The target is a glutaredoxin from the Cyanobacteriota/Melainabacteria group: MIELFMLDYCGYCQKVMEYLNIHKIPYKKIDISDKANEEALIRIGGKRQVPFIVDKEHGIEMYESKVIIEYLKTLK

The starting antibody Fv (chains H: and L:, each numbered sequentially; target residues carry no prefix) is: VH: DVQLQQSGAELVRPGASVKLSCKASGYDITDVFIHWVKQTPVHGLEWIGAIHLKYGFNAYSQKFKGKATKTADKSSSTAYMELRSLTSEDSAVYYCTIEDEGNEEINYWGQGTLVTVSS VL: DIVMTQSPKSMSMSVGERVTLSCKASENILNFLSWYQQKPEQSPKLLIYGASNRATGVPDRFTGSGSATDFTLTLSSVQAEDLADYYCGQSYDLALTFGAGTKLELK

The two are predicted to dock like this:
């Protein structure tokens, strides 16, 4: 299960979610407008930046929409 | 501002290979995409490929698979591109461009390297 | 690949005229559109990113607008130093693509 740290109004996050939805890749949205989620993002990734994904199954944690999309292509 | 210094102009014979370099002094190249772009009057600006060291991506345009090989060295902050089996169609200016760490839409361009393949 | 179509191919202008350049994408690229200026024997210089944000040091006479598939670059008053080729390029996809360019010439 992909976990996506995001904000609704973030264009980069929209790009990643669009890719996930079109390719039917299941994911959980973690909205960092919630302070606990923001703190978790910083703890896990090291900085307050979205989009950020965690894929525990494959041991992946990464920032940046282009990087994330290139990673998601490898899962098909 | 990031300064990208590319290697000097090359005059080469058909069939040879050339290795171009792009040095980003004082910039950590490990966590950004580094792109290579070819420019000719006929085809304009053409994307060759991109490399991302931290995440291990090394992507190529279909047109340049088999022609170009990209590497990068984080200790010297230098990206490389080798062009093989050169023909006159490889004569062009080659640019490296690097994405800004904080905003991937912002990019910095090297001065370009002119490659001339003489017949 | 995402095809970027620019118009016009060239135009001749007098100093002080208003110029509008067009760039169209073959598919929705949201606002991931950049404009570049290239003067003779120089590398491309980023003018606009994110469709409408001026890069550092770019004069405010340059204005980018548009979204989705239709984008414009407007020079409110052309100056002599604006003689150049202008390119749009999309960064929506990792595989960058660029328009064929518009040559801006002064009369």
């Amino acid at each position: 299960m992909i976990e996506l740290f995001m904000l609704d109004y973030c264009g980069y996050c929209q790009k990643v979610m669009e890719y996930l939805n079109i390719h039917k890749i299941p994911y959980k949205k973690i909205d960092i407008s919630d302070k606990a989620n923001e703190e978790a993002l910083i703890r896990i990734g090291g900085k307050r930046q979205v989009p950020f994904i965690v894929d525990k199954e494959h041991g992946i944690e990464m920032y940046e929409s282009k990087v994330i999309i290139e990673y998601l292509k490898t899962l098909k | 501002d990031v300064q990208l210094q590319q290697s000097g102009a090359e005059l080469v014979r058909p069939g040879a290979s050339v290795k171009l370099s792009c040095k980003a002094s004082g910039y950590d190249i490990t966590d950004v995409f580094i792109h290579w772009v070819k420019q000719t009057p006929v085809h304009g600006l053409e994307w060759i490929g991109a490399i991302h060291l931290k995440y291990g991506f090394n992507a190529y345009s279909q047109k340049f698979k088999g022609k170009a090989t990209k590497t990068a060295d984080k200790s010297s902050s230098t990206a490389y591109m080798e062009l093989r089996s050169l023909t006159s169609e490889d004569s062009a200016v080659y640019y490296c461009t690097i994405e800004d760490e904080g905003n991937e839409e912002i990019n910095y361009w090297g001065q370009g390297t002119l490659v001339t393949v003489s017949s | 690949d995402i095809v970027m179509t620019q118009s016009p191919k060239s135009m001749s202008m007098s100093v002080g005229e208003r110029v509008t350049l067009s760039c169209k994408a073959s598919e929705n690229i949201l606002n991931f559109l950049s404009w570049y200026q290239q003067k003779p024997e120089q590398s491309p210089k980023l003018l606009i990113y994110g469709a409408s944000n001026r890069a550092t040091g770019v004069p405010d006479r340059f204005t980018g607008s548009g979204s989705a598939t239709d984008f414009t670059l407007t020079l409110s008053s052309v100056q002599a130093e604006d003689l150049a080729d202008y390119y749009c390029g999309q960064s929506y996809d990792l595989a960058l693509t660029f328009g064929a360019g518009t040559k801006l010439e002064l009369k």

All structures and binding outcomes here are computed predictions rather than assay measurements.

## Variant 1: L:D93S

L:D93, in CDR-L3, sits near the similarly charged target E70. Is L:D93S expected to increase affinity?

Result: No; little change is expected. Serine makes no steady contact, and the repulsion it removes seems unimportant. The starting design remains the parent, on which the next variant is built.

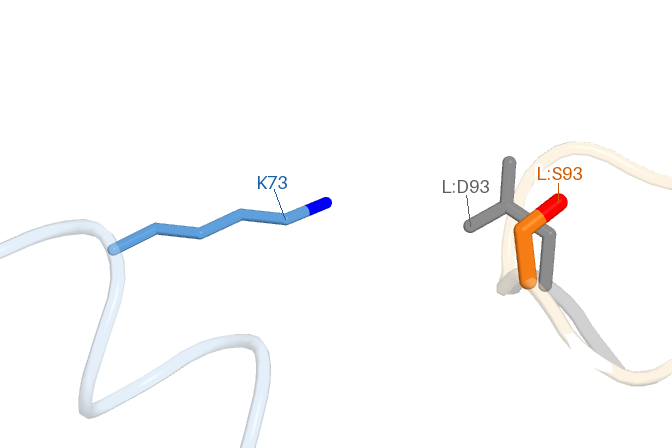
L:D93S near target K73, with the old side chain gray, the new one orange and the target blue. Each close-up shows one of several predicted models, with close polar atoms joined by dashes; the description keeps to bonds found in a majority of the models.

## Variant 2: H:I106A

H:I106, in CDR-H3, has no lasting contact with the target. Does the H:I106A variant still hold on as well as before?

Result: Yes, and it is predicted to hold far better, becoming the parent. Alanine makes no steady contact either, but H:D31 gains a salt bridge to K47 and H:E101 packs against Y12, while H:N103 loses its hydrogen bond to Y12. The smaller side chain may let the loop settle differently.

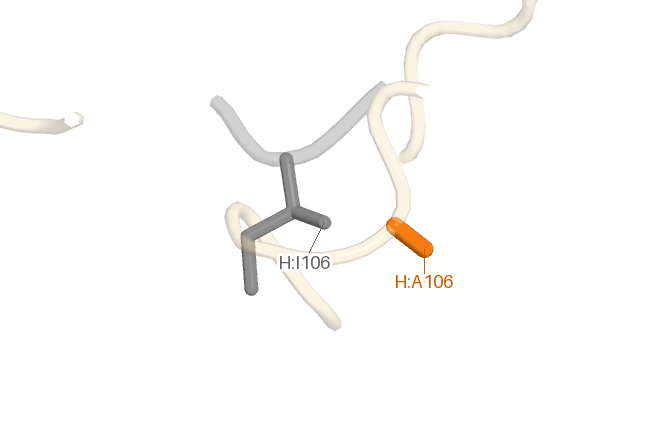
H:I106A, with the old binder laid onto the new pose.

## Variant 3: H:Y55D

H:Y55, in CDR-H2, rests against target M62 and V67 and hydrogen-bonds to the Y63 backbone. Is the H:Y55D variant going to bind worse?

Result: Yes, far worse in the prediction, so the parent stays. Aspartate keeps only the V67 contact. A short, charged group probably suits this hydrophobic patch poorly.

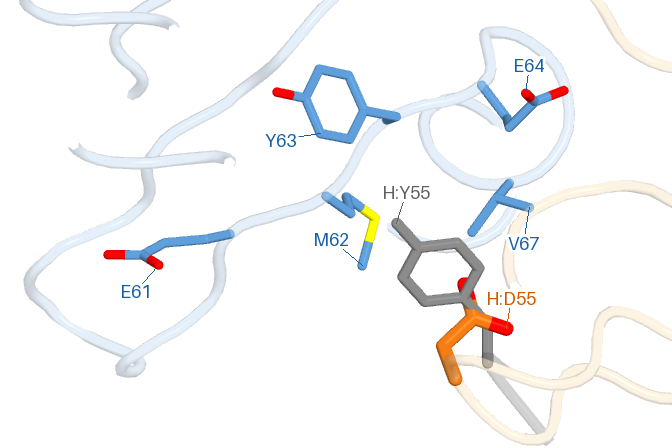
H:Y55D beside target M62, Y63 and V67.

## Variant 4: H:E104Y

H:E104, in CDR-H3, lies against target Y12 and hydrogen-bonds to it. What would you expect from H:E104Y?

Result: Expect weaker binding; the parent is kept. Tyrosine still touches Y12 but lacks the hydrogen bond, which the added ring apparently cannot make up for.

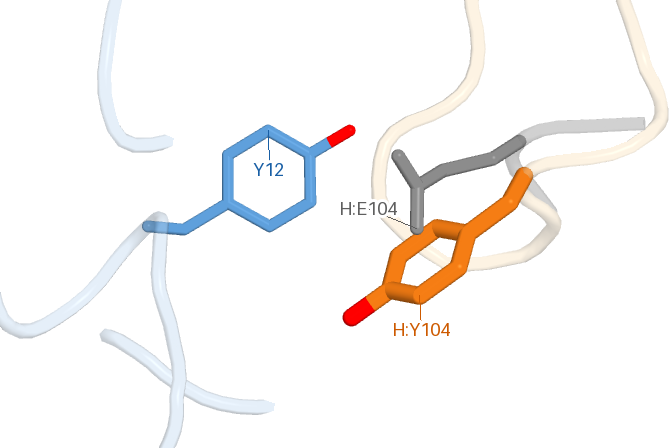
H:E104Y beside target Y12.

## Variant 5: H:D31N and H:Y55F

H:D31, in CDR-H1, forms a salt bridge with target K47 and lies near the acidic E64. H:Y55 contacts M62, V67 and the Y63 backbone. How does H:D31N with H:Y55F look for binding?

Result: Poor; predicted binding deteriorates, and neither is kept. Asparagine only grazes E64, while phenylalanine covers M62, Y63 and V67 without the hydrogen bond. Losing either the salt bridge or that bond could be responsible.

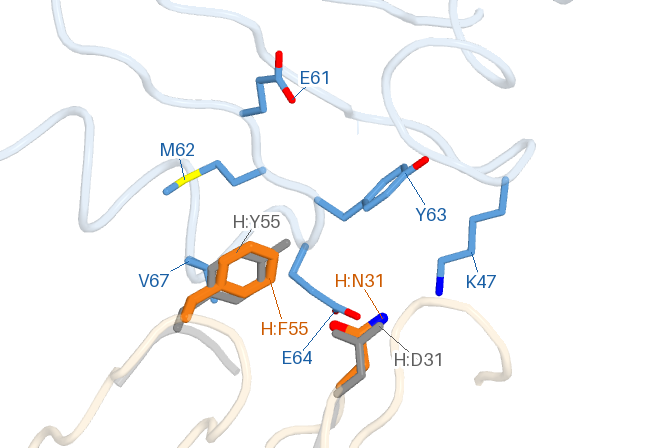
H:D31N and H:Y55F with target K47, M62, Y63, E64 and V67.

## Variant 6: H:Y55W and H:E101V

H:Y55 covers target M62 and V67. H:E101, in CDR-H3, fits against Y12, E64 and S65, hydrogen-bonding to the S65 side chain and the S65 and K66 backbone. Are H:Y55W and H:E101V together expected to increase affinity?

Result: No; a large decrease is expected, and the parent stays. The complex cannot be modelled reliably, so contacts cannot show which replacement matters.

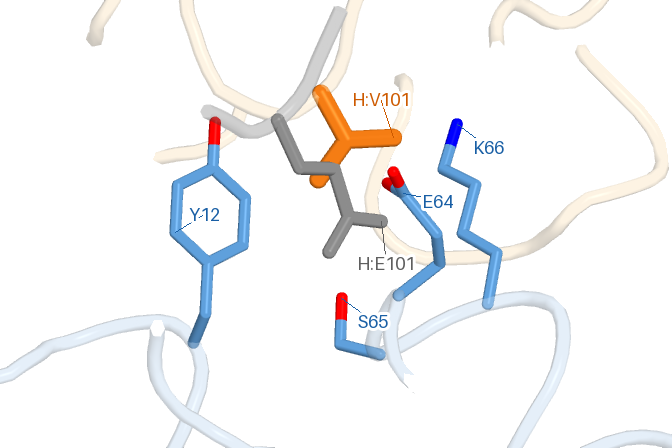
H:E101V with target Y12, E64, S65 and K66.

## Variant 7: H:E101R

H:E101 makes its hydrogen bonds to target S65 and K66 close to the negative charge of E64. Does the H:E101R variant hold on as well as the parent?

Result: No, it is predicted to hold far less well and is dropped. Arginine touches Y12 and E64 but loses the hydrogen bonds. Accepting those bonds at the start of a target helix probably matters more than complementing E64's charge.

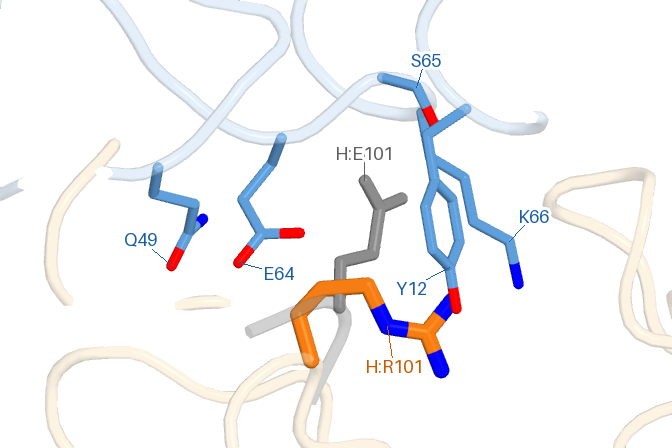
H:E101R among target Y12, E64, S65 and K66.

## Variant 8: H:Y55I

H:Y55 combines packing against target M62 and V67 with a bond to the Y63 backbone. Is the H:Y55I variant going to bind worse?

Result: No, about equally by prediction, so the parent stands. Isoleucine contacts E64 and V67, H:F33 and H:H52 gain packing against E64, and H:H52 also hydrogen-bonds to it. These gains may offset the lost tyrosine contacts.

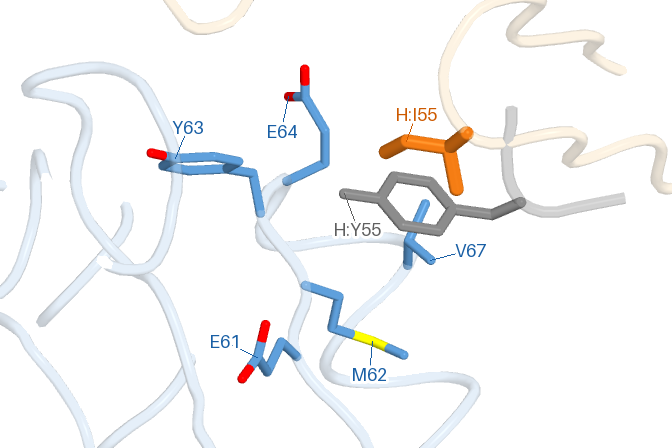
H:Y55I near target M62, Y63, E64 and V67.

## Variant 9: H:Y55G

The H:Y55 side chain reaches target M62, Y63 and V67. What would you expect if H:Y55G were applied?

Result: Expect much weaker binding; tyrosine stays. Glycine merely brushes V67, probably leaving the hydrophobic patch uncovered.

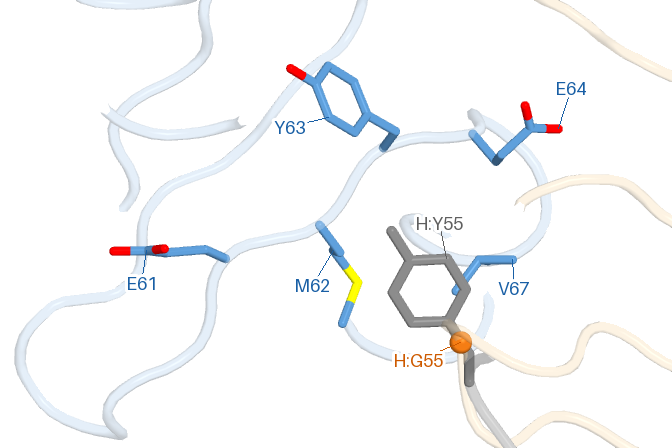
H:Y55G facing target M62, Y63 and V67.

## Variant 10: H:G56D and H:F57L

In CDR-H2, H:G56 has no steady target contact and H:F57 leans on E70. How does H:G56D with H:F57L look for binding?

Result: Promising: predicted binding improves, and both enter the parent. Leucine touches V67 and E70, aspartate has no steady contact, and H:H52 gains a hydrogen bond to E64. The loop may fit better, though neither replacement can be credited alone.

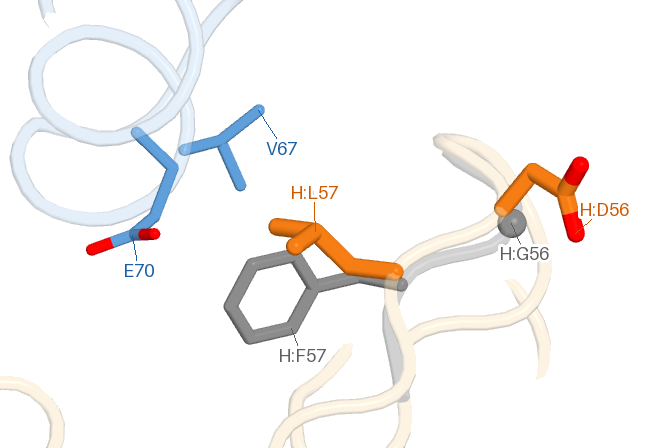
H:G56D and H:F57L near target V67 and E70.

## Variant 11: H:F33L

H:F33, in CDR-H1, presses against target K66 and V67. Is H:F33L expected to increase affinity?

Result: Yes, an increase is expected, and this becomes the parent. Leucine keeps only the K66 contact. The H:E101 backbone gains a hydrogen bond to E64 as H:H52 loses its own. Less bulk may help CDR-H3 settle, though the contacts give no clear explanation.

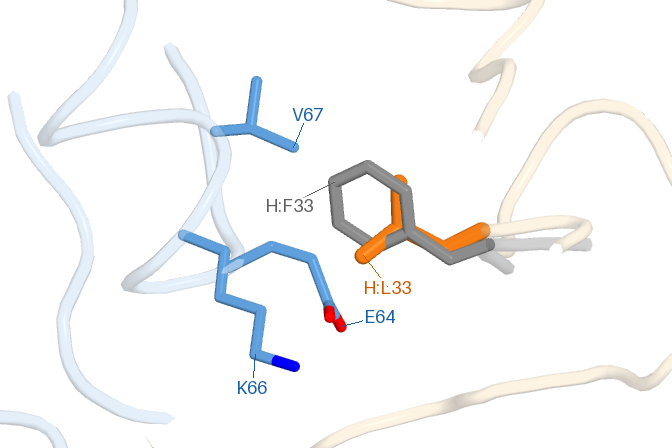
H:F33L beside target E64, K66 and V67.

## Variant 12: H:L57F

In this parent, H:L57 touches only target E70. Does the H:L57F variant, restoring phenylalanine, still hold on as well?

Result: Yes, about as well in the model; leucine stays. Phenylalanine reaches V67 and E70, and H:L33 also meets V67. Either hydrophobic side chain seems adequate.

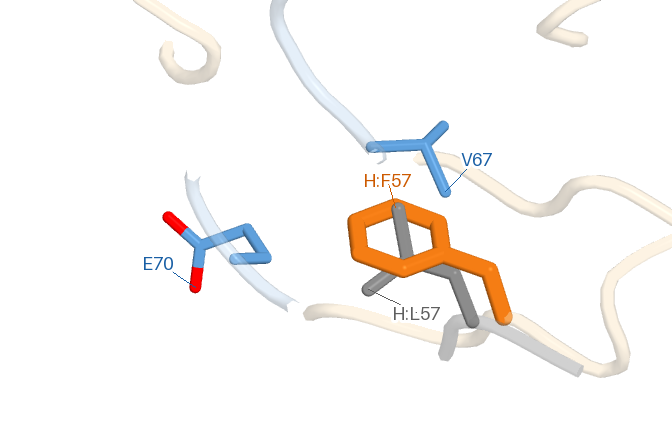
H:L57F beside target V67 and E70.

## Variant 13: H:Y55D and H:G102S

H:Y55 still contacts target M62, V67 and the Y63 backbone, while H:G102 in CDR-H3 skims Q49 and E64. Is the variant with H:Y55D and H:G102S going to bind worse?

Result: Yes, it is predicted to bind worse and is set aside. Aspartate touches M62 and V67 without bonding to Y63, and serine skims the same residues as glycine. H:E101 also loses its bond to the K66 backbone. Both missing bonds may contribute.

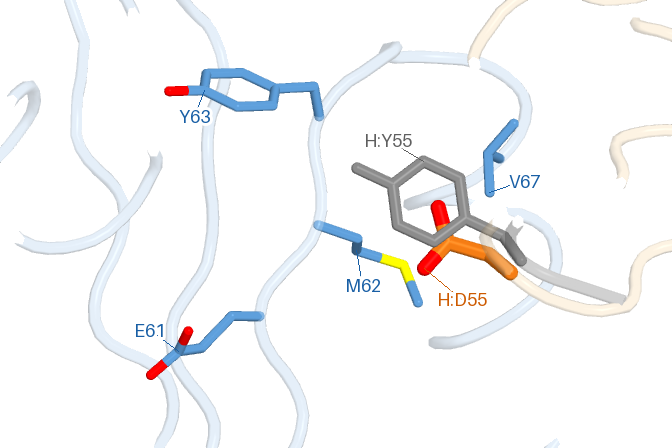
H:Y55D with target M62, Y63 and V67.

## Variant 14: L:S91D

L:S91, in CDR-L3, hydrogen-bonds through its backbone to target K66. What would you expect from L:S91D?

Result: Expect roughly unchanged binding; the parent stays. Aspartate keeps the bond and adds no salt bridge, suggesting that the backbone does the work here.

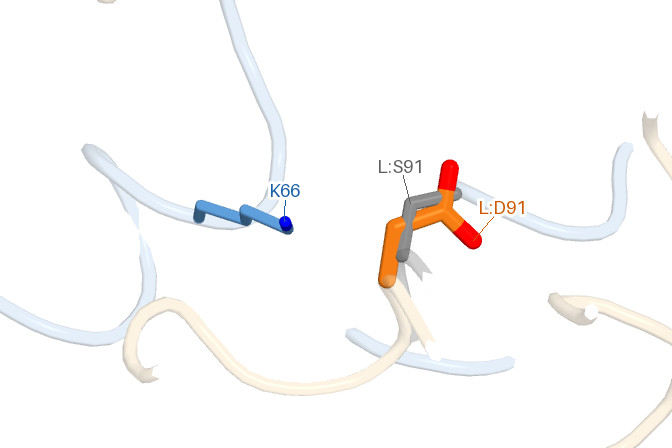
L:S91D beside target K66.

## Variant 15: H:L53P

H:L53, in CDR-H2, makes no persistent target contact. How does H:L53P look for binding?

Result: Unremarkable, with predicted binding about the same and the parent retained. Proline also stays off the target, and the loop appears to tolerate its rigidity.

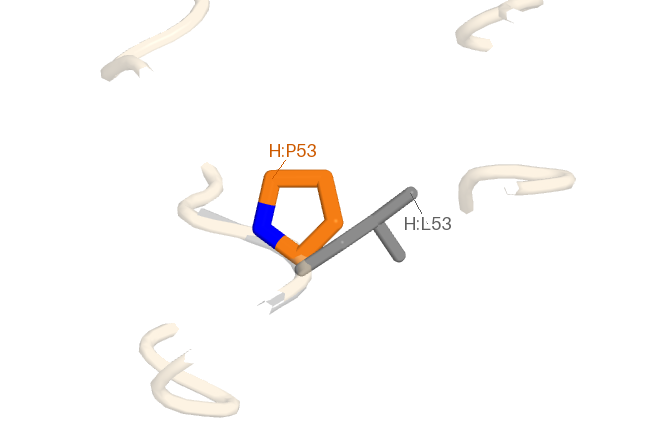
H:L53P, with no target residue close enough to draw.

## Variant 16: H:L57G

H:L57 rests on target E70. Is H:L57G expected to increase affinity?

Result: No; a large decrease is expected, so leucine stays. Glycine makes no steady contact. Lost packing, perhaps with a looser loop, is the likely cause.

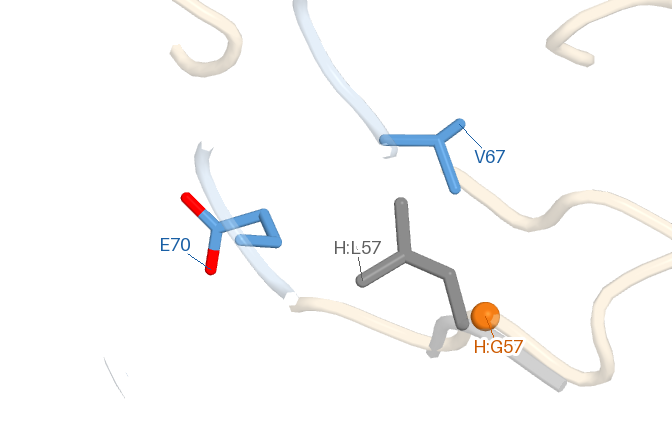
H:L57G near target V67 and E70.

## Variant 17: H:Y55L

H:Y55 lies over target M62 and V67 and bonds to the Y63 backbone. Does the H:Y55L variant hold on as well as before?

Result: No, it is predicted to hold less well, and the parent stands. Leucine contacts M62, Y63, E64 and V67, but packing alone apparently does not replace the hydrogen bond. Unlike isoleucine, it brings no new bond from H:H52.

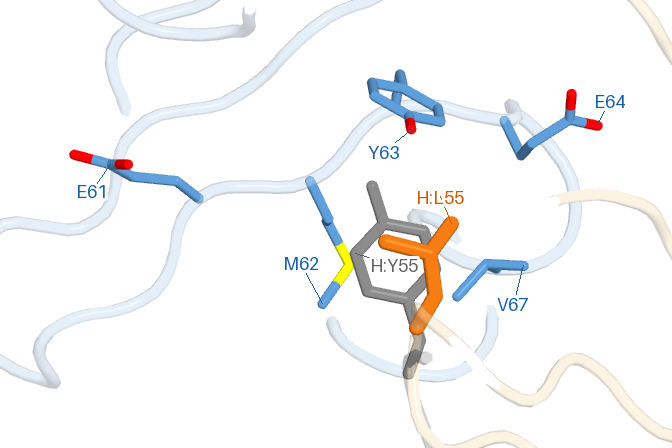
H:Y55L against target M62, Y63, E64 and V67.

## What does this target want from a binder?

The best design is variant 11, carrying H:F33L, H:G56D, H:F57L and H:I106A. It has a confidently modelled interface and is predicted to bind far better than the start.

Its sequence is: VH: DVQLQQSGAELVRPGASVKLSCKASGYDITDVLIHWVKQTPVHGLEWIGAIHLKYDLNAYSQKFKGKATKTADKSSSTAYMELRSLTSEDSAVYYCTIEDEGNEEANYWGQGTLVTVSS VL: DIVMTQSPKSMSMSVGERVTLSCKASENILNFLSWYQQKPEQSPKLLIYGASNRATGVPDRFTGSGSATDFTLTLSSVQAEDLADYYCGQSYDLALTFGAGTKLELK

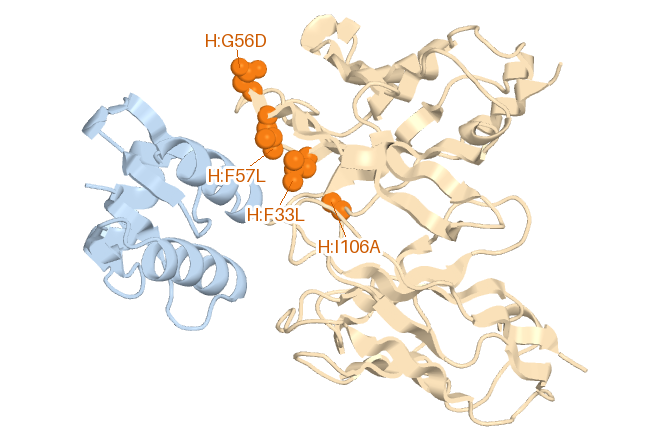
The final complex, with the target pale blue, the binder pale orange and the changed side chains as orange spheres.

The predictions favor glutamates at H:101 and H:104, hydrogen-bonding to target S65 and K66 and to Y12, respectively. At H:55 they favor tyrosine, which covers M62 and V67 and bonds to Y63; of the replacements tried, only isoleucine matches it. Leucine or phenylalanine suits H:57, against E70. Smaller side chains are preferred at two positions: leucine at H:33, against K66, and alanine at H:106, outside direct contact.

The modelled interface also includes the H:E99 salt bridge to K66, and L:F32 and L:Y92 against the target helix bearing K15, though these positions are never varied. The predictions argue against glycine at H:55 or H:57, aspartate or leucine at H:55, arginine at H:101 and tyrosine at H:104.